Student: The target is a TIGR04076 family protein from Eubacteriales, possibly a single domain of it: MRKVKIKVLKATCNKELAKQYGHDDNYTSCPVLKEGQEFYTTGIFGNDIPAGFCHMAWQALVMPVNVLIGGGKVLGFDDVHIACCTDGLRPVIFELSVVEEER

The starting design is a 93-residue minibinder: SNEEEEIDLLEDIMAKALARLYEISYDNLDRDFSDEELLRIFKALMREVAREEGMSDDEFEKLFNKYRDRIYREFYKFVGEMRAFLAQYKGWR

Backbone model:
Amino acid sequence: MRKVKIKVLKATCNKELAKQYGHDDNYTSCPVLKEGQEFYTTGIFGNDIPAGFCHMAWQALVMPVNVLIGGGKVLGFDDVHIACCTDGLRPVIFELSVVEEER
Amino acid sequence: SNEEEEIDLLEDIMAKALARLYEISYDNLDRDFSDEELLRIFKALMREVAREEGMSDDEFEKLFNKYRDRIYREFYKFVGEMRAFLAQYKGWR
Repeated sequence: MRKVKIKVLKATCNKELAKQYGHDDNYTSCPVLKEGQEFYTTGIFGNDIPAGFCHMAWQALVMPVNVLIGGGKVLGFDDVHIACCTDGLRPVIFELSVVEEER
Repeated sequence: SNEEEEIDLLEDIMAKALARLYEISYDNLDRDFSDEELLRIFKALMREVAREEGMSDDEFEKLFNKYRDRIYREFYKFVGEMRAFLAQYKGWR
């Protein structure tokens, strides 16, 4: 079974929007995910979401992960898929790639 | 266990077939496939993957029938997520 690596490429903050619409004086990048963190998932049929991963971000990633696990191409891209979480104020950018093809 | 090995094989076949189903749907964004059509294509894709894995058609049918409820549950979950995902790109031409 293939394994998909999810790497946190960027943890961003839309500072002007956060100042205008945020609820906290120290509103910054995502408090859960940090740049350089790596997570792994092995399937769509069990413990799909990696331990410690963000459930909100997972909703955006589940379909690309499912396609990559099965050996498919997401939106026609060959090697990797670049995605983001659903947070408009503090979006996190991810790289998804296949890292294992053996059983 | 033998059941553990069967489930691993089943999951491999399903994952590959679902990815192919996704690719067909992506290549045909202008087409509106029914659940019934997608299920027929999915089973055919599963059979093709099973053959590639060295399984006879008889062995495939036995595996499919044994795990039918699980296969259908995963199919409908995937198709629901697939449709929601692809809807974002229908105007992307």

How does it sit?

Tutor: Every structure and effect here comes from computational prediction, not measurement. The binder's first and third helices lie against a target helix spanning Val62 to Gly70, the following loop through Leu75, and a loop bearing Phe45. The first helix also approaches the target's N-terminus.

Student: Take Y22F, E23I and Y26F, in the first helix. Tyr22 rests on target Met63, Val67 and Val74. Both tyrosines hydrogen-bond to the target backbone at Leu75, and Glu23 does so at Lys73.

Tutor: Predicted binding is far weaker, with no reliable placement on the target. All three side chains lose their hydrogen-bonding groups, a plausible collective cause.

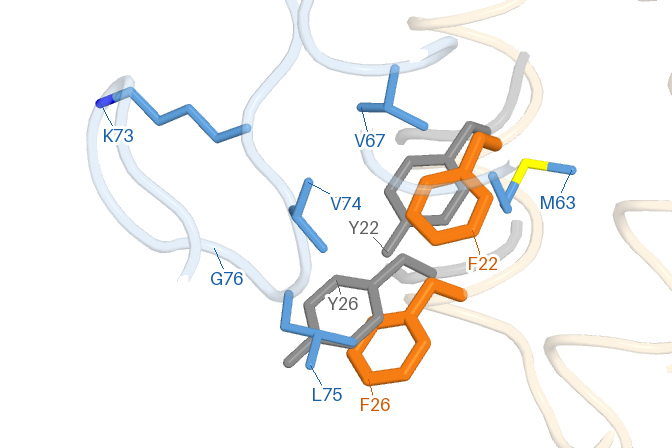
Y22F and Y26F near target Met63, Val74 and Leu75, with old side chains gray, new ones orange and target residues blue. These views use one predicted model apiece and draw its polar contacts as dashes; the text goes by what most predictions agree on, which may be fewer bonds.

Student: What about D12E, K16A and A19V? Asp12 grazes target Met1, Lys16 sits near the like-charged target Arg2, and Ala19 meets target Val67 and Gly70.

Tutor: Predicted affinity falls sharply, and the binder's position is uncertain. Branched valine may crowd alanine's spot, but no substitution is isolated.

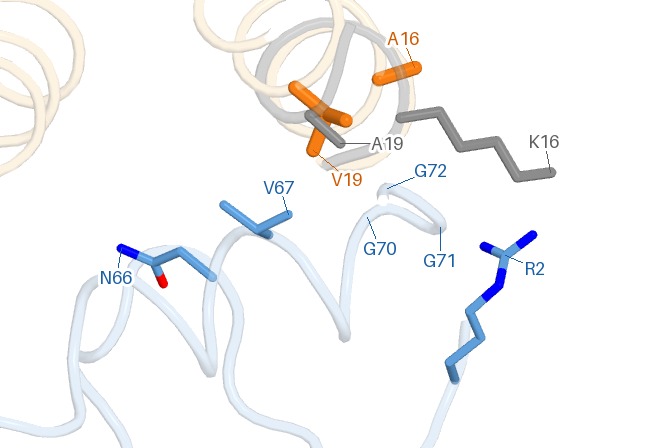
A19V and K16A near target Arg2, Val67 and Gly70.

Student: And F85M, in the third helix? Phe85 covers target Met63, Pro64, Val74 and Leu75.

Tutor: The predicted effect is negative. Methionine misses Pro64, and nearby packing shifts. A broad ring probably fills this hydrophobic patch better.

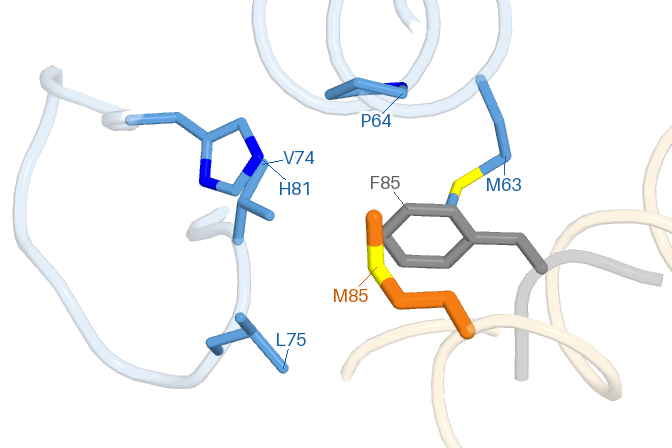
F85M beside target Met63, Pro64, Val74 and Leu75.

Student: How about K16Q with F78Y? Lys16 neighbors target Arg2, and Phe78 lies against target Met63 and Asn66.

Tutor: Predicted binding is stronger, making this the best design so far. Tyr78 also reaches target Ile44, while neutral Gln16 presumably relieves repulsion from Arg2. Either could be responsible.

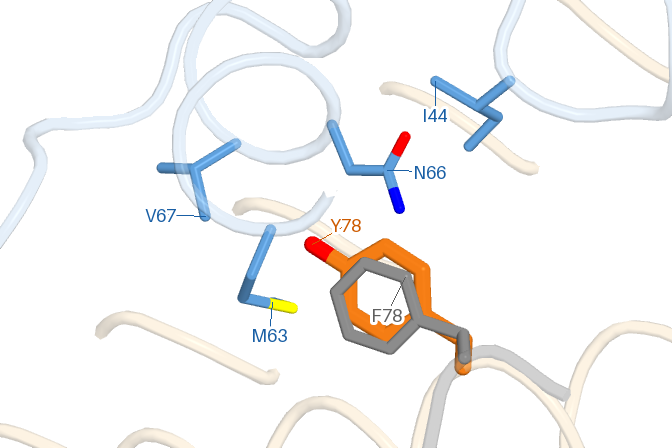
F78Y beside target Ile44, Met63 and Asn66.

Student: From there, Q16T, E23D and Y78F? Gln16 skims target Arg2 and Gly70, Glu23 bonds to target Lys73, and Tyr78 has the contacts just described.

Tutor: This mutant is predicted to impair binding severely. Phe78 trades Ile44 for target Val67, and Thr16 leaves Arg2, but Asp23 keeps the backbone bond. Such modest shifts hardly explain the drop.

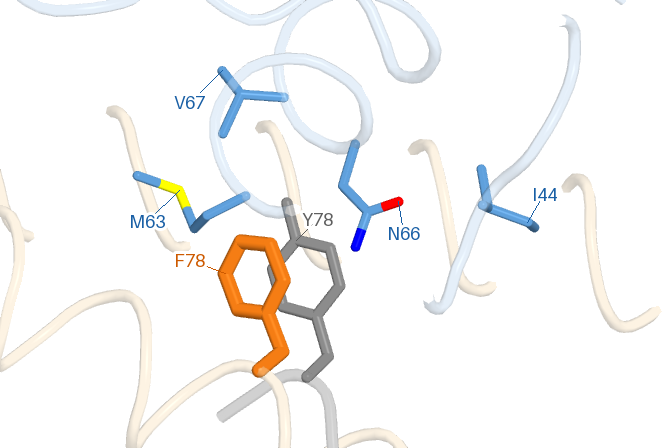
Y78F near target Ile44, Asn66 and Val67.

Student: What of L18I and Y78M? Leu18 leans on target Phe45, and Tyr78 spans target Ile44, Met63 and Asn66.

Tutor: Predicted binding is reduced. Ile18 only brushes Met63, and Met78 abandons all three partners for Phe45. Both side chains stay hydrophobic, so shape may matter here.

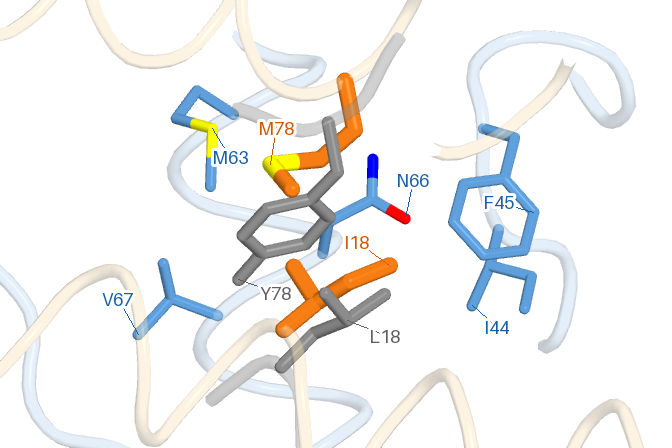
Y78M and L18I near target Ile44, Phe45 and Met63.

Student: And R70K? The binder's Arg70 has no lasting target contact.

Tutor: Predicted binding is essentially unchanged. Lysine keeps the charge and likewise finds no partner. Arg70 stays.

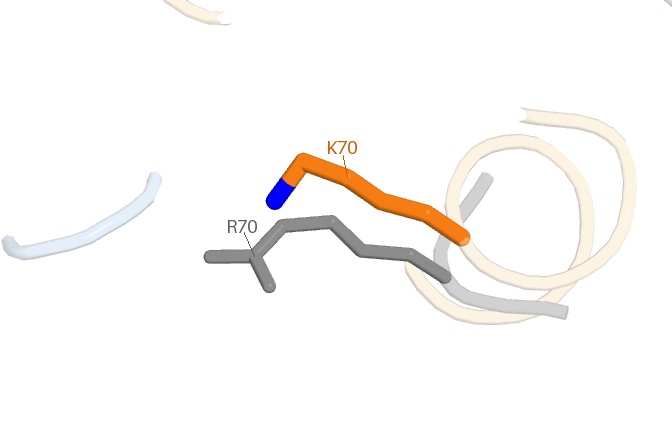
R70K, with no target residue close enough to draw.

Student: Consider Q16H, Y22V and Y89I. Gln16 skims target Arg2, Tyr22 bonds to target Leu75, and Tyr89 rests against that leucine.

Tutor: The predicted effect is strongly negative, leaving no trustworthy binding arrangement. Valine offers neither Tyr22's reach nor its hydroxyl, though the other substitutions may contribute.

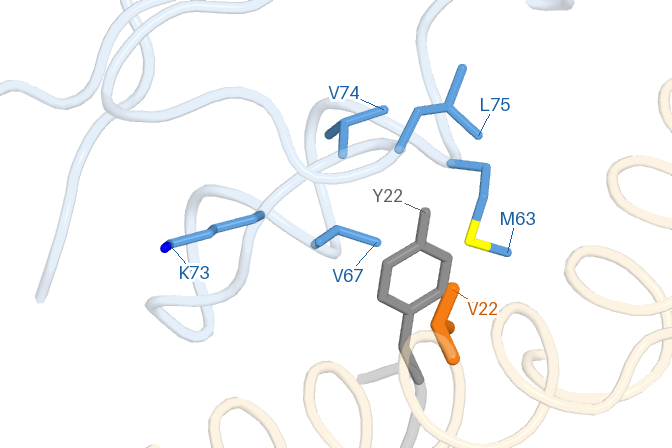
Y22V near target Met63, Val67 and Leu75.

Student: Then Y22L alone, replacing the ring that touches target Met63, Val67 and Val74 and bonds to Leu75?

Tutor: Predicted affinity falls steeply, again without a dependable placement. This isolates Tyr22: a hydrophobic side chain alone appears insufficient. Whether ring or hydroxyl matters more remains unresolved.

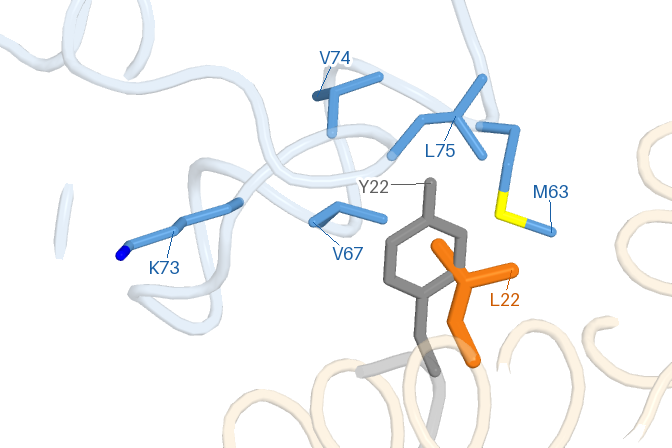
Y22L near target Met63, Val74 and Leu75.

Student: What about E11L, Y26N and Y78F? Glu11 lies on target Phe45, Tyr26 bonds to target Leu75, and Tyr78 reaches target Ile44.

Tutor: Predicted binding is weaker. Leu11 still meets Phe45, but Phe78 loses Ile44, and Asn26 touches Leu75 without the hydrogen bond, probably being too short.

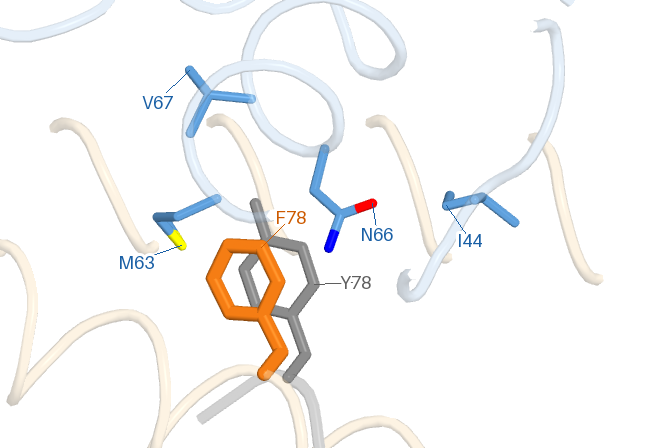
Y78F beside target Ile44, Met63 and Asn66.

Student: And Q16M, where glutamine skims target Arg2 and Gly70?

Tutor: Predicted affinity holds about level, so Gln16 stays. Methionine makes the same glancing contacts, suggesting that glutamine's amide contributes little.

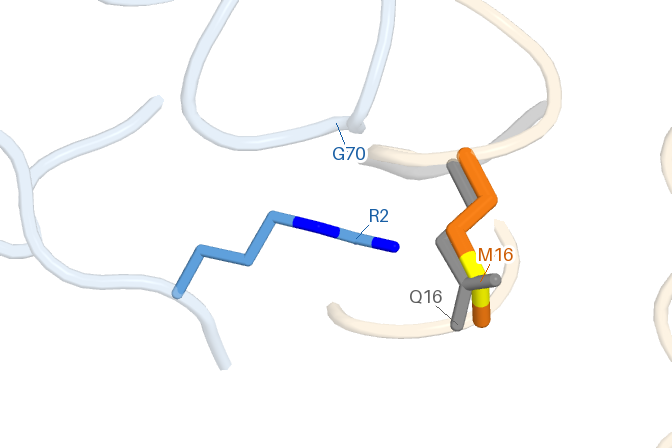
Q16M near target Arg2 and Gly70.

Student: How about D12E by itself? Asp12 only grazes target Met1.

Tutor: It is predicted to improve binding and becomes the best design so far. Glu12 forms a salt bridge with target Arg2, and binder Ala15 settles against Met1. The extra methylene probably brings the charge within reach. Its earlier appearance alongside K16A and A19V concealed this benefit.

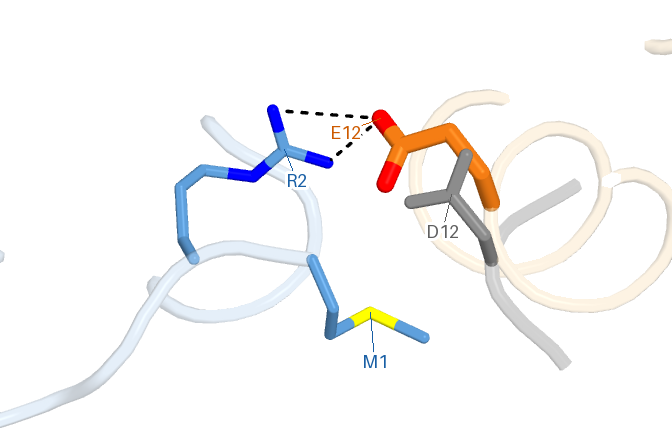
D12E beside target Met1 and Arg2.

Student: Now R70K, Y72L and E81R? The binder's Arg70 and Tyr72 lack stable target contacts, while Glu81 brushes target Val62 and Met63.

Tutor: Predicted affinity rises, and all three carry into the best design so far. Arg81 rests on Val62 and hydrogen-bonds to target Asn66 and the backbone of target Ile44. Lys70 just grazes target Phe45, and Leu72 stays clear. Arginine's long reach and hydrogen-bond donors are the likeliest explanation, though it is never tested alone.

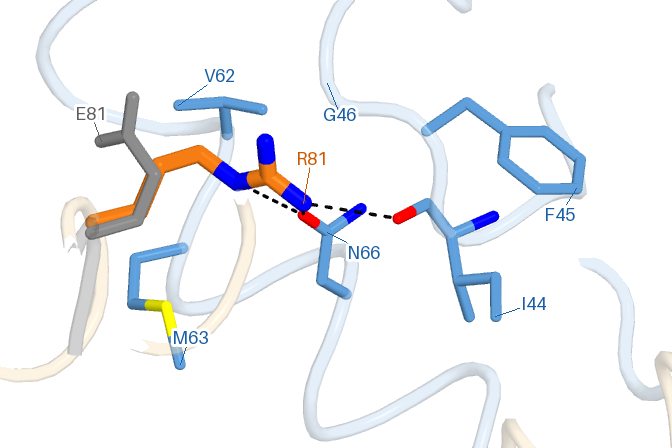
E81R near target Ile44, Val62 and Asn66.

Student: What does A15D do? Ala15 sits against target Met1.

Tutor: Predicted binding is greatly reduced, and no credible placement emerges. A carboxylate probably fits poorly into this close, largely nonpolar spot.

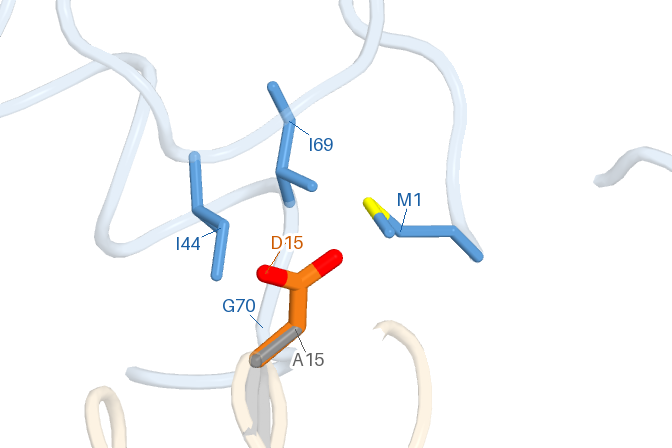
A15D, laid onto the earlier design's pose, near target Met1, Ile44 and Ile69.

Student: And Q16K with Y78F, restoring the starting residues? Gln16 skims target Arg2 and Gly70; Tyr78 now touches target Met63 and Asn66.

Tutor: The predicted effect is negative. Both positions keep their partners, although binder Ala15 loses target Met1. Renewed repulsion from Arg2 is plausible, but the missing hydroxyl could matter too.

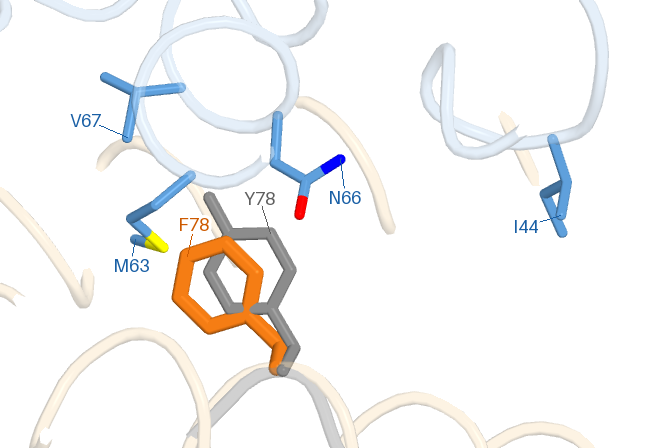
Y78F near target Met63 and Asn66.

Student: Take E11K, Y26I and M82L. Glu11 meets target Phe45, Tyr26 bonds to target Leu75, and Met82 touches target Met63.

Tutor: Predicted binding is much weaker. Leu82 retains Met63, but Lys11 only brushes Phe45 and target Met1, and Ile26 scarcely reaches Leu75. Binder Glu23 also slips off target Gly72. The first helix seems to loosen at both ends.

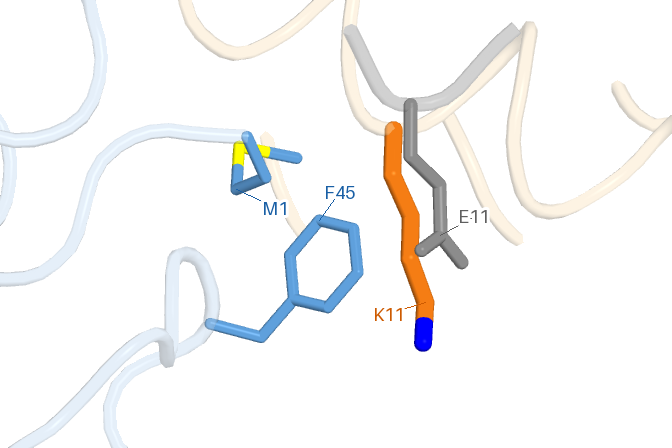
E11K near target Met1 and Phe45.

Student: What about A15H, Q16N and F85Y? Ala15 touches target Met1, Gln16 skims target Arg2, and Phe85 covers the patch around target Val74.

Tutor: Together they are predicted to impair binding badly. His15 adds contacts with target Ile44, Phe45 and Ile69, including a backbone hydrogen bond, and Asn16 bonds to Arg2. Yet Tyr85 loses Val74, and both Glu12's salt bridge and Arg81's bond to target Asn66 disappear. The new contacts may displace more useful ones.

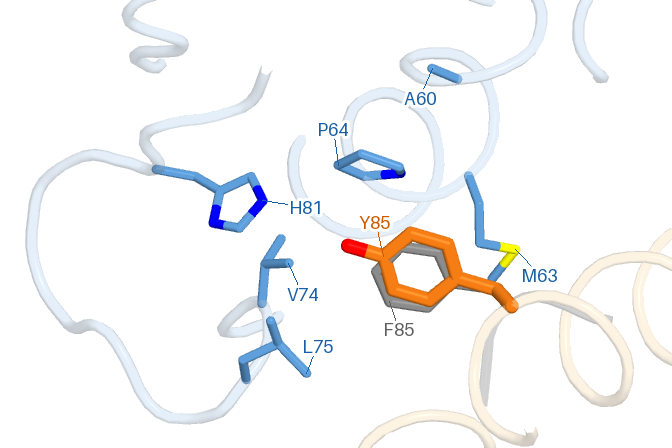
F85Y near target Met63, Pro64, Val74 and Leu75.

Student: And M82I with Y89V? Met82 rests on target Met63, and Tyr89 on target Leu75.

Tutor: Predicted affinity falls a long way. Both contacts survive, so the cause is unclear. These beta-branched residues might cover less surface or destabilize the third helix.

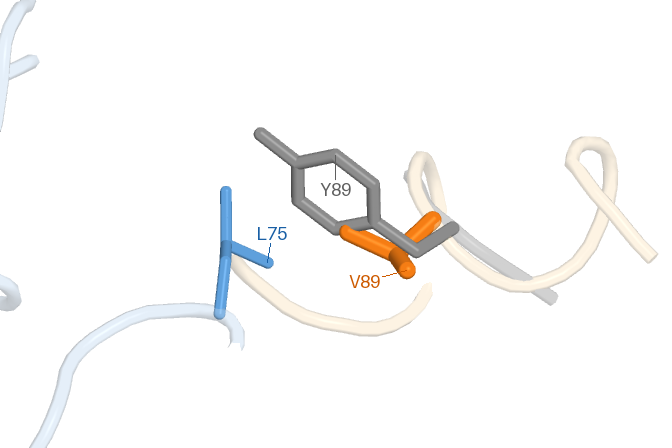
Y89V beside target Leu75.

Student: How about E12Y and E23L? Glu12 pairs with target Arg2, while Glu23 lies on target Gly72 and bonds to the backbone at Lys73.

Tutor: The predicted effect is heavily negative, with no convincing placement. Tyrosine cannot make the salt bridge, nor leucine the hydrogen bond; either loss could contribute.

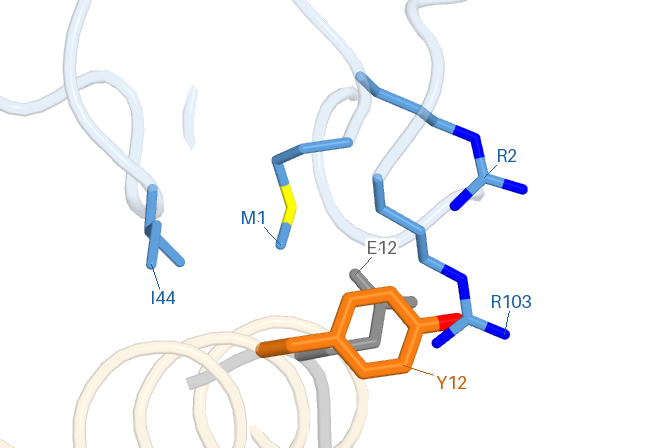
E12Y near target Met1, Arg2 and Ile44.

Student: Which design comes out best overall?

Tutor: The one carrying D12E, K16Q, R70K, Y72L, F78Y and E81R. Its predicted binding is far stronger than the starting design's, with a confidently modelled interface. Its sequence is: SNEEEEIDLLEEIMAQALARLYEISYDNLDRDFSDEELLRIFKALMREVAREEGMSDDEFEKLFNKYRDKILREFYKYVGRMRAFLAQYKGWR

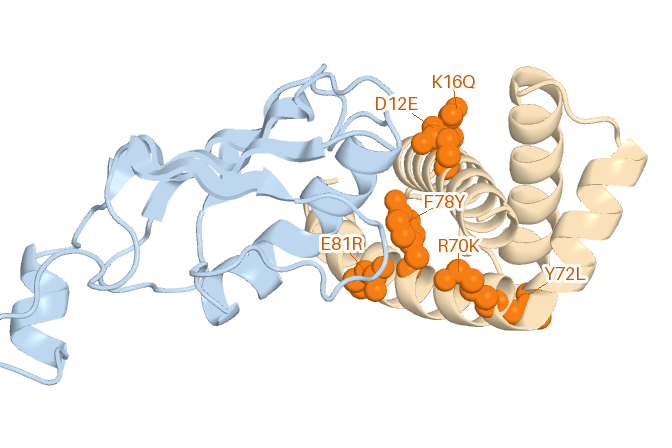
The final complex, with the target pale blue, the binder pale orange and side chains differing from the start as orange spheres.

Student: So what does this target want from a binder?

Tutor: The predictions favor aromatic coverage of its hydrophobic patch around Met63, Val74 and Leu75, combined with hydrogen bonds to exposed backbone. Single substitutions support binder Tyr22 and Phe85 on that patch, Glu12 reaching target Arg2, and alanine over aspartate at position 15.

Evidence from combined substitutions is less certain. It favors Glu23 and Tyr26 bonding to the target's Lys73 and Leu75 backbone, Arg81 bridging target Ile44 and Asn66, and Tyr78, Met82 and Tyr89 completing the packing. Binder position 19 probably needs to stay small, while position 16 accepts neutral glutamine or methionine.

The predictions argue against aliphatic replacements for the interface aromatics, removing the groups that bond to the target backbone, an acid at position 15 and, tentatively, a positive charge beside target Arg2.